The target is an ABM domain-containing protein from the Terrabacteria group.

Target sequence: MITVVETWFLKAGLETQALKIMQEMDEIVGPGGHSDPGWIAHGRFLQSEEDPARVVMMYPWESRESHERITEAEEPLLRQFCVDYCAQPRVIEYFTELPVEVEHDH

Starting binder sequence: GITPGEDEAQLRAAQRRHLARVEAVVAELRAEGDLRLAAAVERVLRLMKVNHPKMRRELRERWARGEGPQ

Predicted starting complex, target first:
């Protein structure tokens, strides 16, 4: 299992529409992703308070290779979406979760 | 909200439209001569067709969150 972090860069002036835009993105590629054997769980979408044009999504995936494979297939599906809404291509990064022991509510 | 019968019919229609969009992208890539990328998208298409229950579950979950078809 690996953690995927995607950074999306919205065009200037679209920051207040981030939720609608990311909902549209997920409608385009979400069903394909959910159908892929590498899918583990739904992700979280986070809008940067420092730069609201920047939206980060974070989610687990089975492996980097399986994610790279589906990401390649997503590019042509997202082509017009990117033309319409994005200032630059998304950035995808892969992380190994660190099992840091932290204080919990009891 | 929508009734269970209308919900199911709308989910099936949304699924069909989504598959048709993906099929159109495959056809466009083939017409452009990008056969490797067309094959990659075809894999996604085949998986969605086999995993119809997962695709419908995803759409249903969005509607339950108030994010239904727009």
């Amino acid at each position: 299992m690996i953690t995927v972090v995607e950074t999306w860069f919205l065009k200037a002036g679209l920051e207040t529409q981030a939720l609608k835009i990311m909902q549209e993105m997920d409608e385009i590629v979400g069903p394909g992703g959910h159908s892929d054997p590498g899918w583990i769980a739904h992700g979280r979408f986070l809008q940067s308070e420092e730069d609201p044009a920047r939206v980060v999504m974070m989610y687990p995936w089975e492996s980097r290779e399986s994610h790279e494979r589906i990401t390649e297939a997503e590019e042509p599906l997202l082509r017009q979406f990117c033309v319409d809404y994005c200032a630059q291509p998304r950035v995808i990064e892969y992380f190994t979760e660190l099992p840091v022991e932290v204080e919990h509510d009891h | 909200g929508i009734t269970p019968g209308e919900d199911e019919a709308q989910l099936r229609a949304a699924q069909r439209r989504h598959l048709a969009r993906v099929e159109a992208v495959v056809a466009e890539l083939r017409a452009e001569g990008d056969l490797r990328l067309a094959a990659a998208v075809e894999r996604v298409l085949r998986l969605m067709k086999v995993n119809h229950p997962k695709m419908r579950r995803e759409l249903r979950e969005r509607w339950a969150r108030g994010e239904g078809p727009q």

Every structure and binding outcome described here is a computational prediction rather than a measurement.

## Trial 1

The starting binder receives V41M+N51H+K54H+R62L, all in helix 2. Beforehand, V41 rests on target A73, N51 hydrogen-bonds to the target S35 backbone, K54 lies against target H34, and R62 forms a salt bridge with target D26. With these changes, the complex is predicted to be far less stable. No reliable binding pose emerges, so the cause cannot be traced, and the starting binder remains the working design.

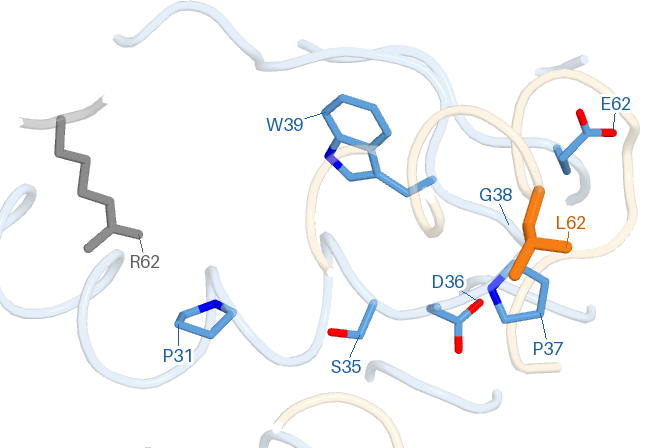
R62L overlaid on the earlier pose, with the old side chain in gray, the new one in orange and target residues including S35, D36 and P37 in blue. Only one of the repeated predictions is pictured each time, with dashes for its possible hydrogen bonds; a bond that most other predictions lack is treated as absent in the text.

## Trial 2

R43Q+K54Q+M55F+R62K also alters helix 2. R43 and R62 form salt bridges with target D36 and D26, respectively, while K54 touches target H34 and M55 touches target P31. In the model, this mutant looks like a step backward. Q54 hydrogen-bonds to the target H34 backbone and F55 stays on target P31, but Q43 and K62 make no lasting contact. Losing the salt bridges may outweigh the gains.

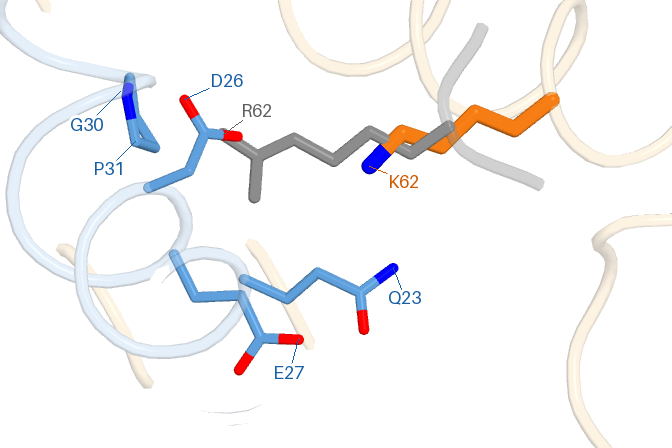
R62K, with target Q23, D26 and E27.

## Trial 3

H18D replaces a helix 1 histidine that lies against target I28 and P31. Predicted binding falls sharply, and the binder cannot be placed with confidence. A short, charged aspartate probably suits this nonpolar patch poorly and may be repelled by nearby target E27.

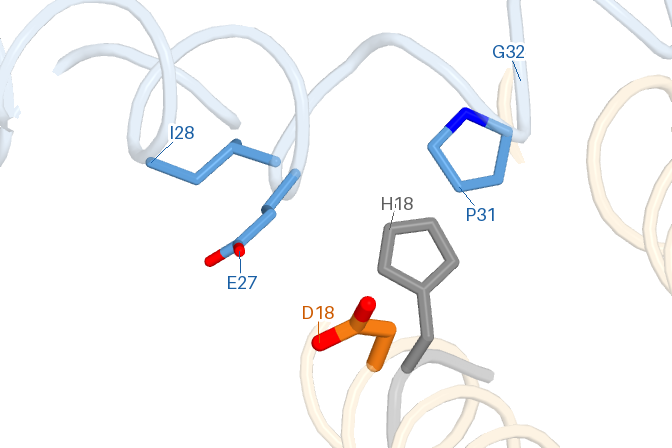
H18D overlaid on the earlier pose, with target E27, I28, P31 and G32.

## Trial 4

In T3R+R21F+L47T+V50A, R21 of helix 1 only grazes target E27, and L47 of helix 2 rests on target P37. Neither T3, in a loop, nor V50 has a steady partner. Once the binder acquires these changes, the complex is expected to be more stable, and this variant becomes the working design.

F21 settles against target I28 and L77, T47 contacts target S35, and R3 and A50 stay off the interface. Binder H18 gains hydrogen bonds to the backbone of target E27 and I28, while N51 shifts its hydrogen bond from the backbone to the side chain of target S35. Covering aliphatic residues with an aromatic ring plausibly helps, although this trial cannot apportion credit.

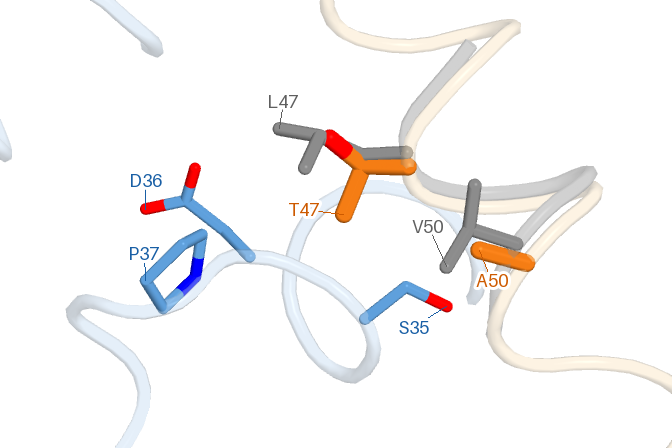
L47T and V50A, with target S35, D36 and P37.

## Trial 5

H18Y+A40V+M48Q replaces the hydrogen-bonding H18, an alanine that brushes target A73, and a methionine lying over target P31 and G32. The mutant looks like a wash in the prediction and is not kept. Y18 contacts target P31, G32 and L77, V40 meets target E72 and A73, and Q48 hydrogen-bonds to target G32 and D36. These gains may only offset the hydrogen bonds lost at binder positions 18 and 51.

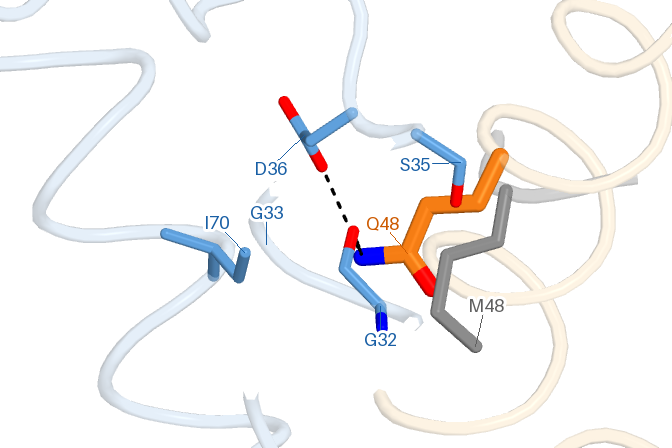
M48Q, with the old binder overlaid on the new pose beside target G32, S35 and D36.

## Trial 6

H18Y+V22I+R43N+T47W spans both helices. H18 engages target E27, I28 and P31, V22 touches target L77, and T47 touches target S35, while R43 now lacks a steady partner. Computed binding drops steeply, leaving no dependable pose. Because Y18 is tolerated in trial 5, the other changes or their combination are likelier causes.

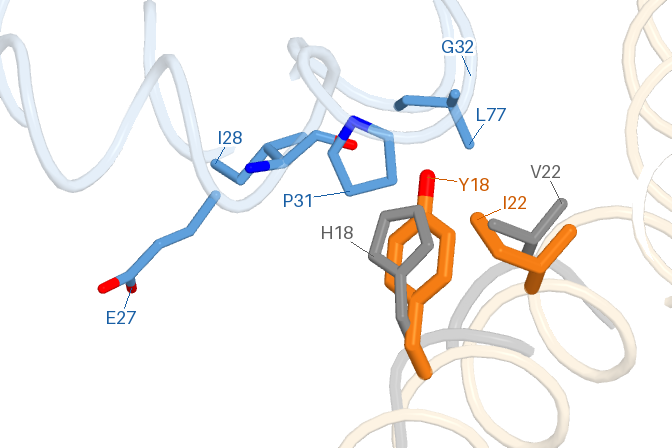
H18Y and V22I overlaid on the earlier pose, with target I28, P31 and L77.

## Trial 7

L37T+R43W+T47V+M48S reworks helix 2, where L37 lies against target E72 and P76, T47 against target S35, and M48 against target P31 and G32. R43 is unengaged. With this set, the modelled complex is much less stable, and its geometry is uncertain. Shortening L37 and M48 may remove useful nonpolar surface, but no change is isolated.

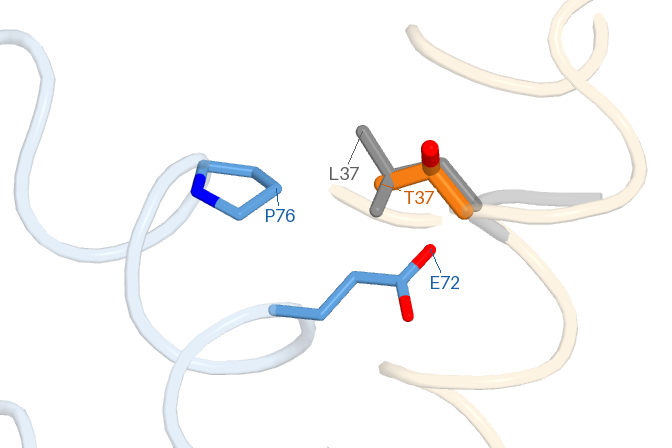
L37T, with target E72 and P76.

## Trial 8

H18D recurs, now in a binder whose histidine rests on target P31 and hydrogen-bonds to the backbone of target E27 and I28. The prediction marks this mutant as a large step backward, again without a trustworthy pose. Aspartate lacks the ring and normally cannot donate a hydrogen bond to a backbone carbonyl, which may explain the loss.

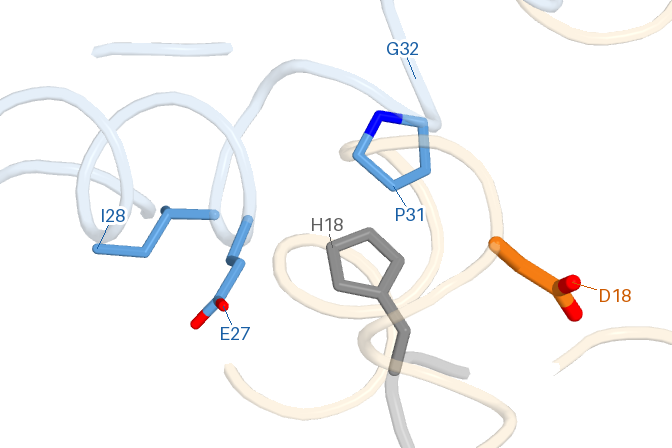
H18D overlaid on the working design's pose, with target E27, I28 and P31.

## Trial 9

T47L restores the original leucine where threonine contacts target S35. Predicted binding goes down substantially. L47 only skims target S35, D36 and P37, and hydrogen bonds from N51 to target S35 and from H18 to target I28 disappear. This reversal supports a contribution from L47T in trial 4 and suggests that the serine and aspartate here favor a polar neighbor.

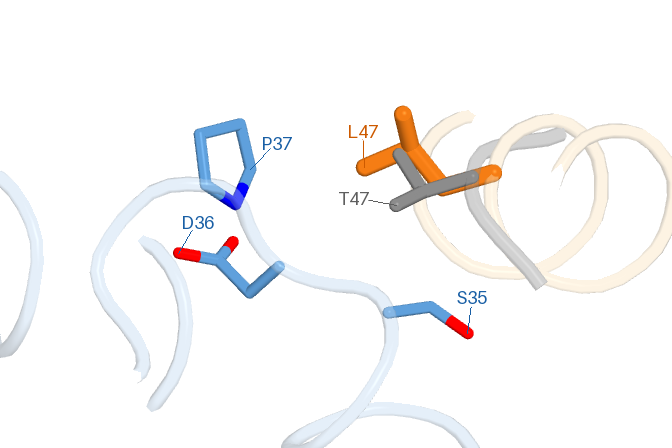
T47L, with target S35, D36 and P37.

## Trial 10

V25W enlarges a helix 1 residue seated against target P76 and L77. Given this change, the complex is expected to be far less stable. No credible pose is found, but tryptophan is probably too large for a space that accommodates valine.

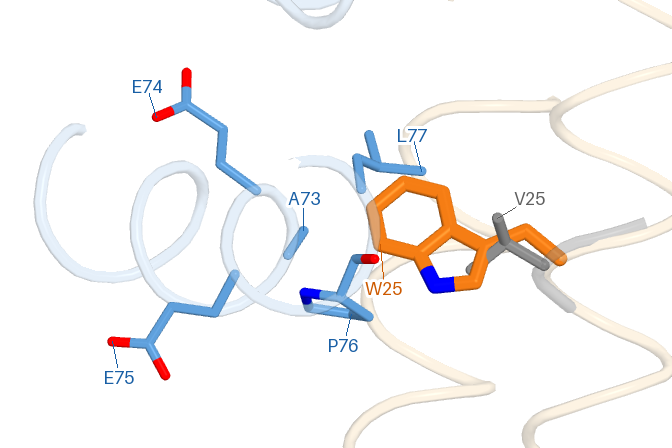
V25W overlaid on the earlier pose, with target A73, P76 and L77.

## Trial 11

L29E+R36Y+M55N replaces a leucine on target P76, an arginine salt-bridged to target E72, and a methionine now without steady contact. As modelled, the mutant looks like a major setback, and its placement is unresolved. Putting a charged glutamate against the nonpolar proline ring is one possible cause.

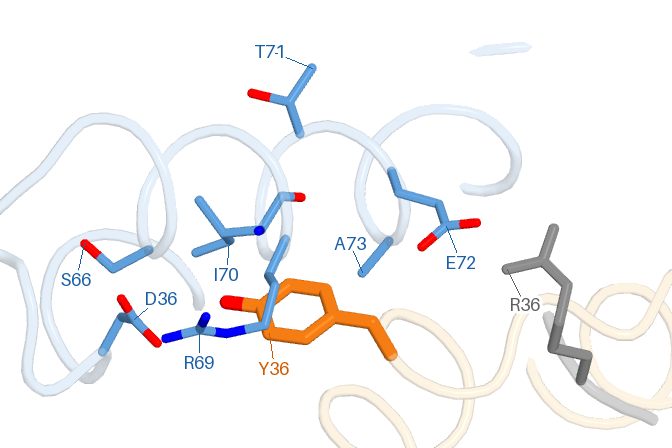
R36Y overlaid on the earlier pose, with target R69, E72 and A73.

## Trial 12

In I2L+R36A+V44L+T47R, the loop residue I2 has no steady partner, R36 pairs with target E72, V44 brushes target G32, I70 and A73, and T47 contacts target S35. Computed binding stays about level, so the working design is unchanged. A36 loses the salt bridge, while R47 forms one with target D36 and touches target P37. L44 meets target G32, and L2 remains unengaged. One salt bridge may compensate for the other, or the original may matter little.

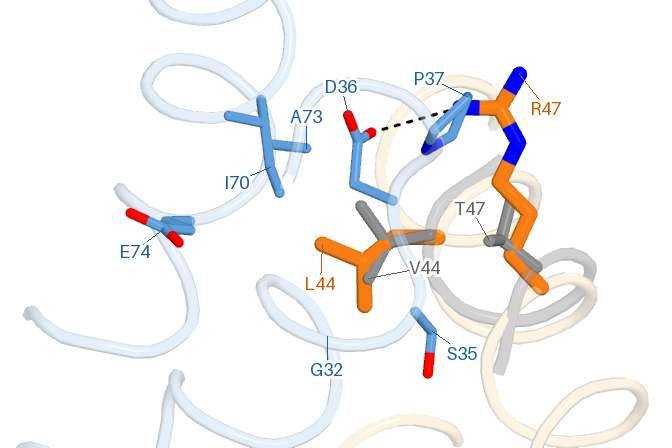
V44L and T47R, with target G32, S35, D36 and P37.

## Trial 13

F21T removes the ring that covers target I28 and L77. With this change alone, the predicted complex is much less stable. T21 makes no persistent contact, and binder L37 loses touch with target P76. Threonine appears too short to span the hydrophobic patch, which points to F21 as an anchor.

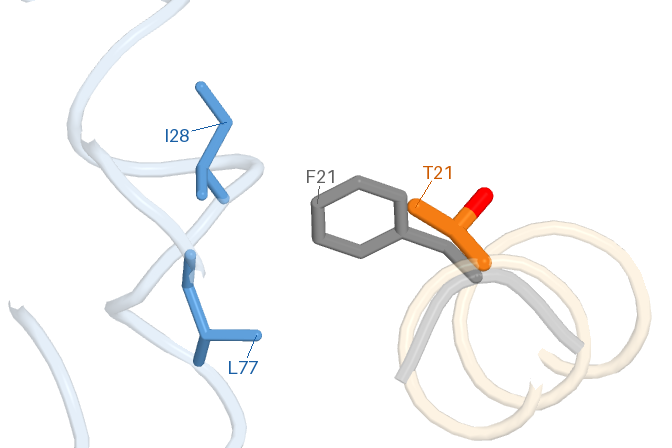
F21T, with target I28 and L77.

## Trial 14

H18R+V22M+L37F enlarges H18 at target E27, I28 and P31, V22 at target L77, and L37 at target E72 and P76. This mutant looks far worse in the prediction and yields no reliable pose. Crowding is plausible, although there are no contacts to confirm it.

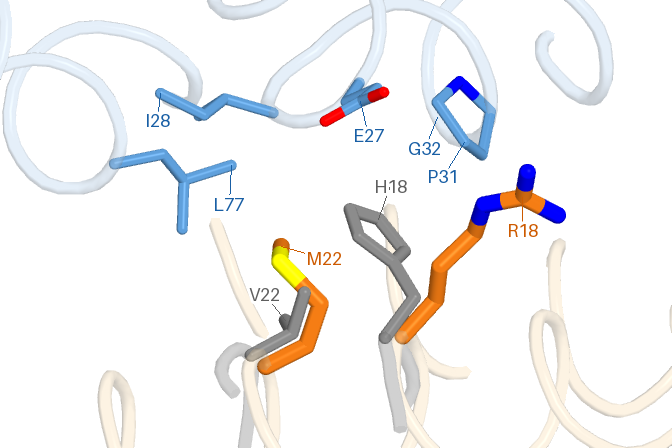
H18R and V22M overlaid on the earlier pose, with target E27, I28, P31 and L77.

## Trial 15

T47N exchanges the threonine beside target S35 for asparagine. Predicted binding goes up, and the change joins the working design. N47 keeps the contact with target S35, and binder H18 now also leans on target I28. The result fits a polar preference at position 47, but the contacts do not clearly explain why asparagine surpasses threonine.

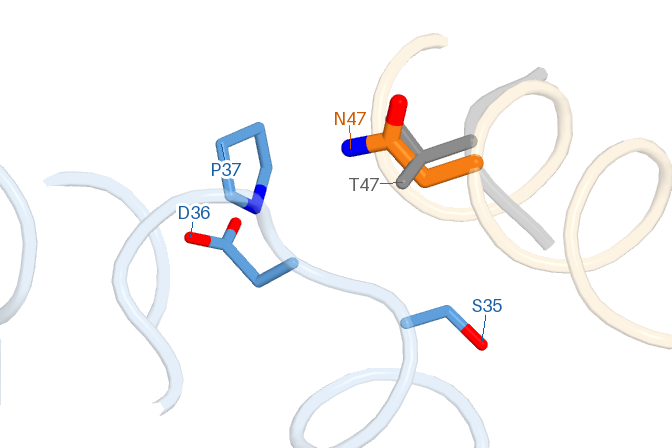
T47N, with target S35, D36 and P37.

## Trial 16

V25T+R36A+M55E alters the valine on target P76 and L77, the arginine paired with target E72, and a methionine that grazes target H34. With these changes, the complex is predicted to be more stable, and all are carried forward.

T25, similar in shape to valine, keeps the same contacts. A36 gives up the salt bridge, and E55 only brushes target H34 and S35. Elsewhere, binder R17 gains a salt bridge with target E27, and H18 trades its backbone hydrogen bonds and its contact with target I28 for a hydrogen bond to that glutamate's side chain. This rearrangement may underlie the gain, but no single change can be credited.

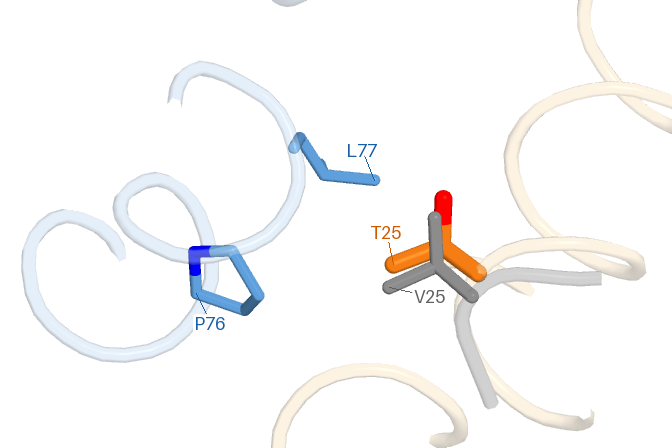
V25T, with target P76 and L77.

## Final design and target preferences

The best design comes from trial 16 and is predicted to bind far better than the starting binder, with a confidently modelled interface. It carries T3R+R21F+V25T+R36A+L47N+V50A+M55E.

Final binder sequence: GIRPGEDEAQLRAAQRRHLAFVEATVAELRAEGDLALAAAVERVLRNMKANHPKERRELRERWARGEGPQ

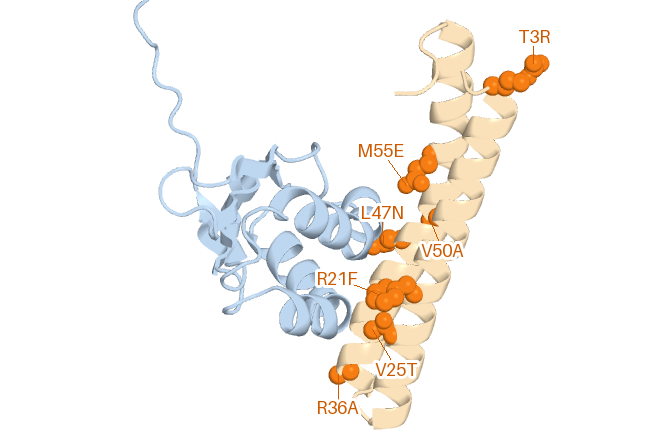
The whole final complex, with the target in pale blue, the binder in pale orange and side chains that differ from the start as orange spheres.

On binder helix 1, the predictions favor close coverage of target I28, P76 and L77. This calls for a large hydrophobic residue such as phenylalanine at position 21 and a compact valine or threonine at 25, with V22 and L29 alongside. Histidine suits position 18, where it can both rest on target P31 and form hydrogen bonds, and tyrosine is tolerated in one combination. Binder R17 and E32 flank this surface with salt bridges to target E27 and R79, although neither is tested directly.

On helix 2, the predictions favor a polar residue at position 47, with asparagine the best tried, accompanying N51 at target S35. Binder L37 and V41 cover target E72, A73 and P76, and M48 covers target P31 and G32, though these positions vary only in combinations. The salt bridge from binder position 36 appears dispensable.

The clearest choices to avoid are aspartate at binder position 18, a short polar residue at 21, tryptophan at 25 and leucine at 47, each of which alone greatly weakens predicted binding.